Engineer: The target is a MerR family transcriptional regulator from Myxococcia, possibly one domain of it: MTRRSVRTSEVLVFLGAREETAFFRRLREEGLFEGAELAPEEAEELRLAKLLMEELGVNAEGVDVALHLRRRLFALEQRARALADALERERKKR

The starting nanobody, numbered sequentially along its chain: QVQLQESGGGLVQAGGSLRLSCAASGSTSRIKSMGWYRQAPGKEREQVAGIDRFDYTDYADSVKGRFTISRDNDTVYLQMNSLKPEDTAVYYCAAGRSLMIGGGGRFSYWGQGTQVTVSS

Here is the predicted structure of the unmutated complex.
Amino acid sequence: MTRRSVRTSEVLVFLGAREETAFFRRLREEGLFEGAELAPEEAEELRLAKLLMEELGVNAEGVDVALHLRRRLFALEQRARALADALERERKKR
Amino acid sequence: QVQLQESGGGLVQAGGSLRLSCAASGSTSRIKSMGWYRQAPGKEREQVAGIDRFDYTDYADSVKGRFTISRDNDTVYLQMNSLKPEDTAVYYCAAGRSLMIGGGGRFSYWGQGTQVTVSS
């Protein structure tokens, strides 16, 4: 279904930051969050990026890898769920 | 500076196939992902497929099973099989400096586009 996007600046304000804040400038230099608007999923990713950088000391390059792997994990979980559902349907046919 | 050049578009009958190519040139060492987008007249540009440096791929639901993205160094390909009139659009190559390729991601570099027309 269609999802509303939100302005990147508004998400930053919600997180207690601005576009000039160091962590966000470094993310932009790495090619992340370059758009003026964010989908809901991207807003959550930005929140996680801020936590990784400011609380755990991960650099922007590491955030790129972490968010990439997180998206791959979600995709794998969806595939595993679909397979489990298909196997259950086959079991019930017996 | 990165330049993207698409090729392979054209007119094809429904059910047919086309293969698009996109060569990246210039300062390509920072490219970590590439992809294909399309835009039909009067519609918003939508992502078709993406591939990253580790060869992980993502596809729009509307093309899964029919389209395959692949890569050879700085050239990305889109194999389009079982084409439908709904696939008619201008197809754009894009490249990004991050590994993010699906959903909401934005690409920094864009090609000029190549027309794909699928007749019924």

Analyst: Every structure and outcome here is a computed prediction, not a lab measurement.

Engineer: Is p.Arg97Ile, in the binder's CDR3, predicted to give a stronger binder, a weaker one, or no change?

Analyst: No change, so the starting nanobody remains the working design. Arginine's salt bridge to target Glu34 gives way to isoleucine packing against target Glu30 and Gly31. That bridge seems dispensable.

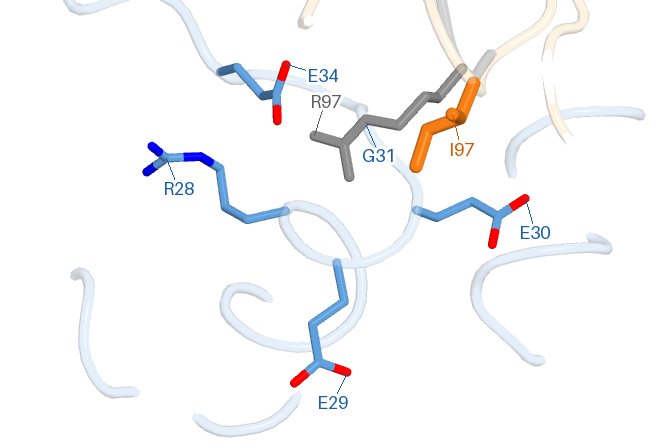
p.Arg97Ile beside target Glu30, Gly31 and Glu34, with the old side chain gray, the new orange and target residues blue. The close-ups each come from a single predicted structure, whose polar contacts are dashed; only those that persist from model to model count as bonds in the text.

Engineer: Does a variant with p.Asp52Tyr, p.Arg97Ser and p.Gly104Trp outperform the working design?

Analyst: No, it is predicted to underperform. Binder Asp52, in CDR2, hydrogen-bonds to target His68, and Gly104 grazes target Glu42. Bulky rings might crowd both spots, but the variant has no reliable placement to confirm that.

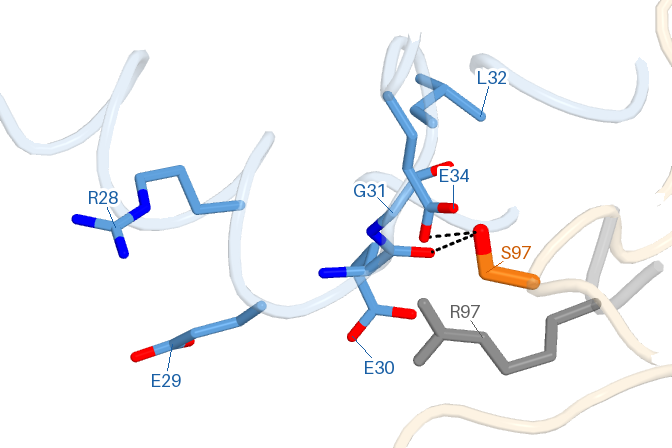
p.Arg97Ser near target Glu30, Gly31 and Glu34.

Engineer: Plainly, does p.Tyr56Asp in CDR2 help or harm?

Analyst: Neither, in the prediction. Aspartate keeps tyrosine's contacts with target His68 and Arg72 and adds a hydrogen bond to His68. The ring appears optional.

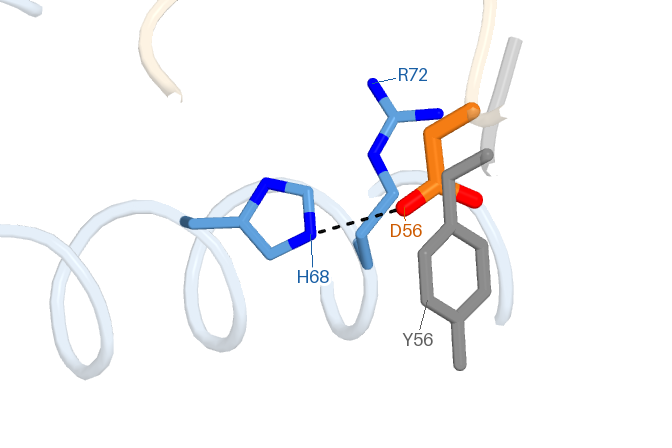
p.Tyr56Asp with target His68 and Arg72.

Engineer: Are p.Asp58Phe, p.Ser98Thr and p.Gly105Arg together an improvement or a regression?

Analyst: A predicted regression. Originally, binder Ser98 rests against target Leu32, Gly105 brushes target Glu42, and Asp58 has no steady partner. The variant's docking is too uncertain to single out a cause.

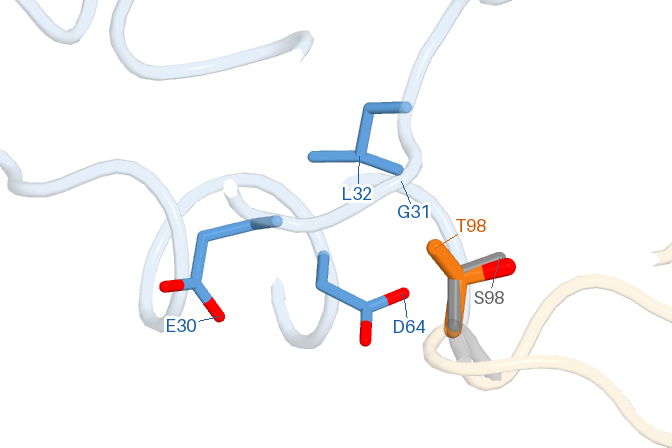
p.Ser98Thr near target Gly31, Leu32 and Asp64.

Engineer: Would you expect p.Met100Phe in CDR3 to loosen the hold?

Analyst: No, the predicted hold is unchanged. Methionine lies against target Leu67 and Arg71. Phenylalanine keeps only Arg71, and binder Gly102 loses its backbone bond to that arginine. A larger hydrophobe seems tolerated without adding anything.

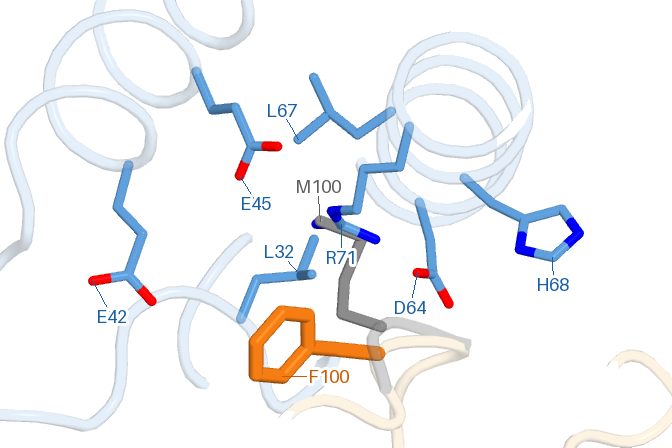
p.Met100Phe near target Leu67 and Arg71.

Engineer: Before I order p.Arg30Gly, p.Thr57Ile and p.Gly103Pro together, do they hurt binding?

Analyst: No, they are predicted to be essentially neutral. Binder Arg30 in CDR1 loses its salt bridge to target Glu30, and backbone bonds to target Arg71 and Arg72 go. A new bridge from binder Arg106 to target Glu42 may compensate.

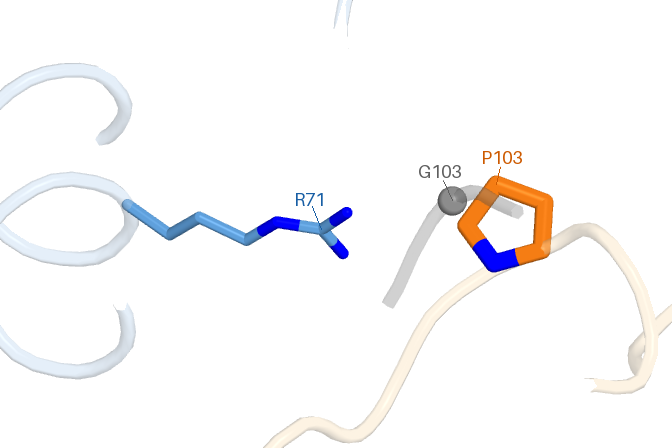
p.Gly103Pro beside target Arg71.

Engineer: Stronger, weaker or unchanged with p.Phe54Leu, p.Gly103Pro and p.Gly104Arg?

Analyst: Weaker, by prediction, with no dependable binding position. Binder Phe54 originally skims target His68, and both glycines skim target Glu42. The proline was tolerated earlier, which casts suspicion on the other edits or the combination.

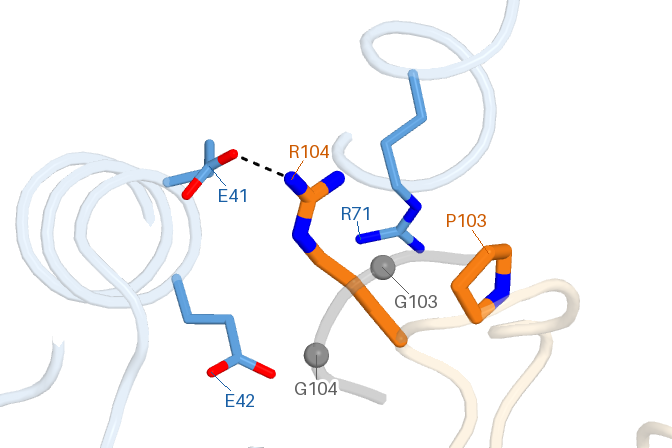
p.Gly104Arg and p.Gly103Pro near target Glu41, Glu42 and Arg71.

Engineer: Does p.Gly102Thr beat the working design?

Analyst: No, they are predicted to perform alike. Threonine hydrogen-bonds to target Arg71, as glycine's backbone did, so the partner is the same. Binder Arg30's salt bridge disappears without evident cost.

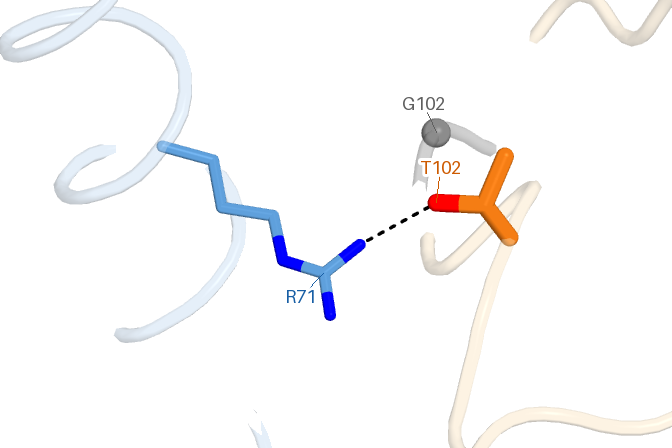
p.Gly102Thr beside target Arg71.

Engineer: Does p.Arg106Phe in CDR3 help or harm?

Analyst: It helps in the prediction and becomes the working design. Arginine rested against target Gly35, whereas phenylalanine nestles against target Leu32, Phe33 and Glu42. Binder Gly105 also gains backbone-to-backbone hydrogen bonds with target Phe33 and Glu34. The ring probably covers a hydrophobic patch and settles the loop.

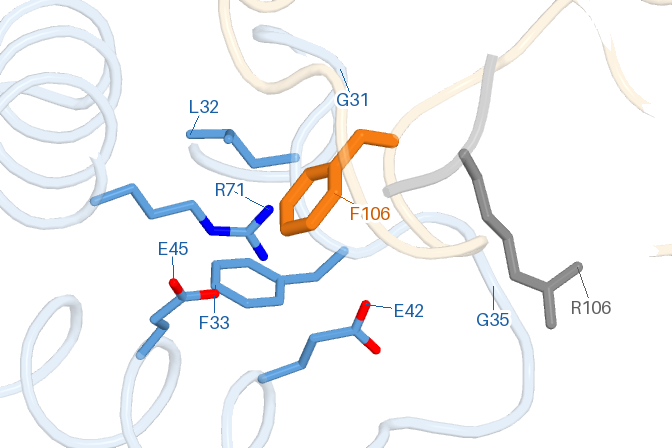
p.Arg106Phe among target Leu32, Phe33, Gly35 and Glu42.

Engineer: Improvement or regression for p.Asp52Asn with p.Ser108Arg?

Analyst: A predicted improvement, and both carry forward. At the end of CDR3, Arg108 turns serine's hydrogen bond with target Glu34 into a salt bridge, while binder position 52 still only grazes target His68. Binder Gly104 gains a backbone bond to target Glu42 as Gly105 loses its pair. Charge pairing may explain the gain, but neither edit is isolated.

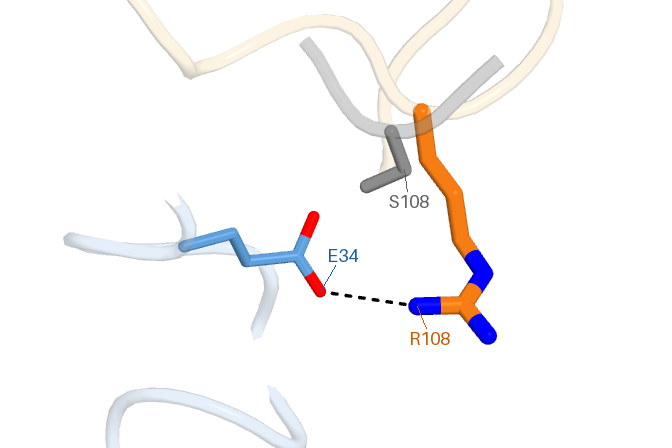
p.Ser108Arg beside target Glu34.

Engineer: Would p.Asn52Asp, p.Gly102Tyr and p.Arg108Ser loosen the hold?

Analyst: No, the modelled hold is about the same, so the working design stays. The two reversions bring back hydrogen bonds to target His68 and Glu34 and binder Gly105's backbone pairing, while Tyr102 keeps the backbone bond to target Arg71. Arg108's bridge therefore looks replaceable.

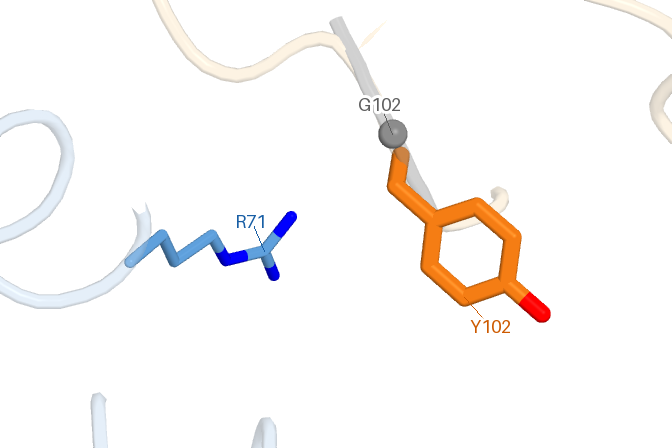
p.Gly102Tyr beside target Arg71.

Engineer: If I order p.Leu99Lys in CDR3, does binding suffer?

Analyst: Yes, predicted binding suffers badly. Leucine sits against Asp64, Val65 and His68 on a target helix, with its backbone bonded to Asp64. With lysine, no convincing complex emerges. Burying a charge there probably costs too much, even beside an aspartate.

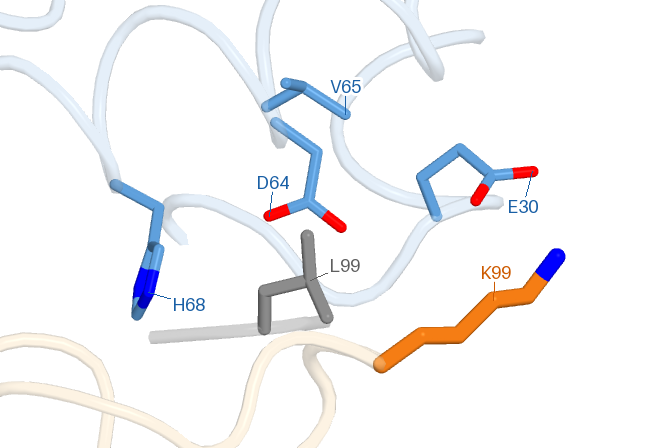
p.Leu99Lys near target Asp64, Val65 and His68.

Engineer: Where do p.Arg97Glu, p.Gly102Leu and p.Gly105Ala fall: stronger, weaker or unchanged?

Analyst: Much weaker, as computed. Binder position 97 loses its bridge to target Glu34 and its bonds to the backbone of target Arg28 and Glu29. Glutamate instead sits near target Glu29, Glu30 and Asp64. Leu102 swaps a bond to target Arg71 for packing, and Ala105 pairs with Glu34's backbone. Since isoleucine was tolerated at 97, charge repulsion is a plausible culprit, though unproven.

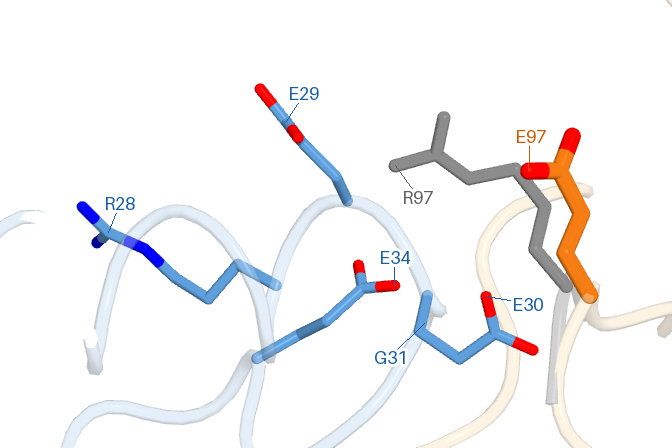
p.Arg97Glu near target Glu29, Glu30 and Glu34.

Engineer: Does combining p.Phe54Trp, p.Gly104Glu and p.Gly105Ser outperform the working design?

Analyst: Yes, it is predicted to, and all three are kept. In CDR2, the larger Trp54 packs against target Val65 and His68, where phenylalanine hardly reached His68. Ser105 restores backbone pairing with target Phe33 and Glu34 and hydrogen-bonds to target Glu42, which position 104 lets go. Packing and hydrogen bonding could both contribute.

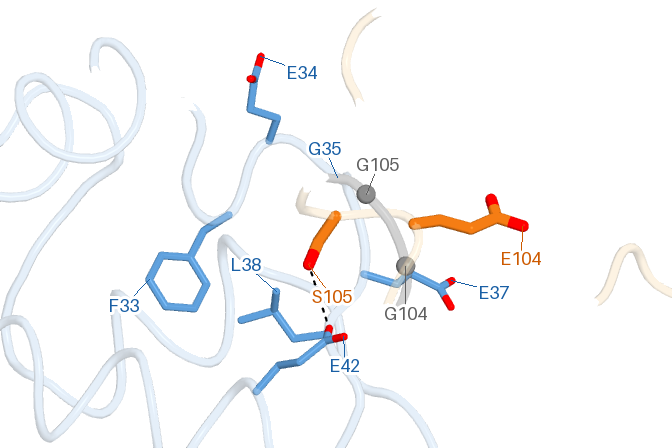
p.Gly105Ser and p.Gly104Glu near target Phe33, Glu34 and Glu42.

Engineer: Is p.Met34Phe in CDR1 a help or a harm?

Analyst: Neither, by prediction. Neither side chain steadily touches the target. Elsewhere, binder Arg97 loses its bridge while Ser98 gains a bond to target Asp64, with no net effect.

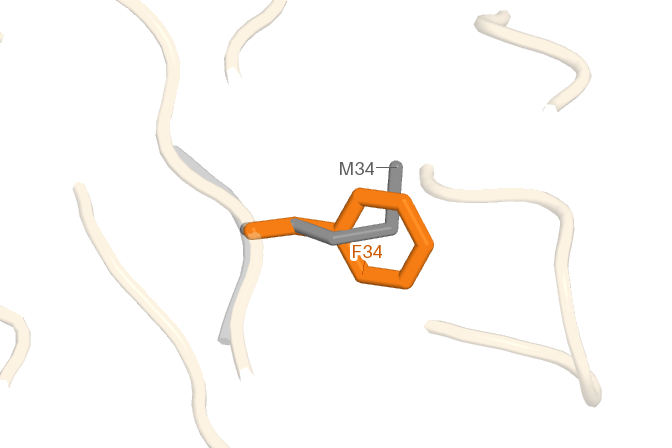
p.Met34Phe, with no target residue close enough to draw.

Engineer: Do p.Gly96Ser, p.Met100Ile and p.Gly103Ser in CDR3 amount to an improvement or a regression?

Analyst: A predicted improvement, giving a new working design. Ile100 keeps methionine's packing against target Leu67, His68 and Arg71, and Ser96 just reaches target Gly31. Ser103 hydrogen-bonds to target Glu42 and Arg71, where glycine merely brushed Glu42. Binder Ser98 gains a bond to target Asp64, though Gly102 releases Arg71 and Ser105 releases target Phe33. Ser103's double link is a possible cause, but the credit belongs to the set.

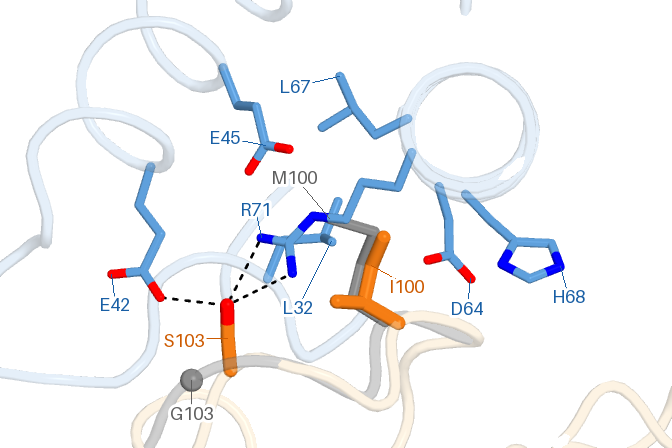
p.Met100Ile and p.Gly103Ser near target Glu42, Leu67, His68 and Arg71.

Engineer: Would you expect p.Arg97Ile with p.Phe106Trp to loosen the hold?

Analyst: Yes, the predicted hold loosens, so both are dropped. Ile97 presses on target Glu30 and Gly31, which arginine only grazed, and Trp106 keeps phenylalanine's partners. Binder Ser98 loses its packing against target Leu32, and Arg108 against target Glu34. Tryptophan may be too large, since isoleucine alone was neutral, although in an earlier design.

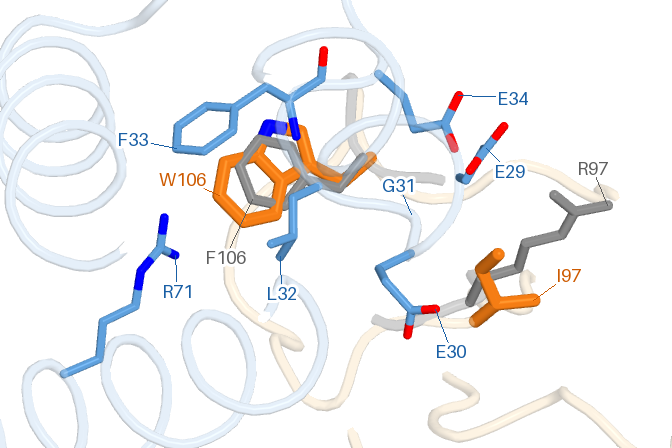
p.Phe106Trp and p.Arg97Ile near target Glu30, Gly31, Leu32 and Phe33.

Engineer: Which design is best overall?

Analyst: The working design, predicted to bind far better than the start, with a confidently modelled interface: QVQLQESGGGLVQAGGSLRLSCAASGSTSRIKSMGWYRQAPGKEREQVAGINRWDYTDYADSVKGRFTISRDNDTVYLQMNSLKPEDTAVYYCAASRSLIIGSESFFRYWGQGTQVTVSS

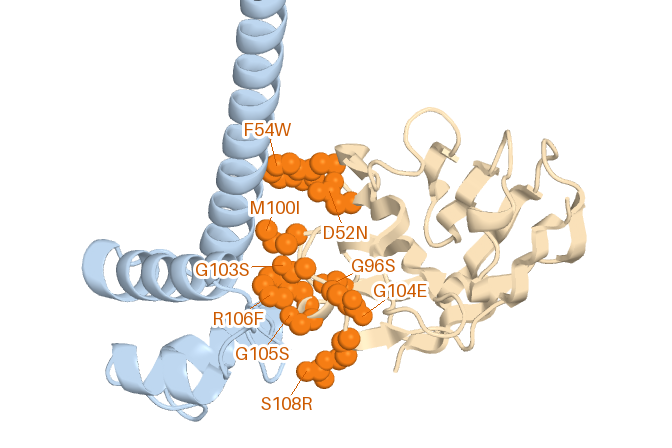
The final complex, with the target pale blue, the binder pale orange and side chains that differ from the start as orange spheres.

Engineer: What does this target want from a binder?

Analyst: The predictions favor hydrophobic anchors, with single edits giving the clearest evidence: binder Leu99 against target Asp64, Val65 and His68, and binder Phe106 against target Leu32 and Phe33. Binder Trp54 and Ile100 extend the packing along the helix bearing His68.

Around these, the favored design uses small polar side chains, with Ser98 bonding to target Asp64 and Ser103 to target Glu42 and Arg71. Positive charges meet the target's acidic residues: binder Lys32 pairs with Glu30 and Asp64, and binder Arg108 with Glu34. Binder positions 56 and 102 appear forgiving.

Above all, the predictions argue against lysine at binder position 99. More tentatively, because these came in combinations, they disfavor an acid at 97, tryptophan at 106, and tryptophan or arginine at 104.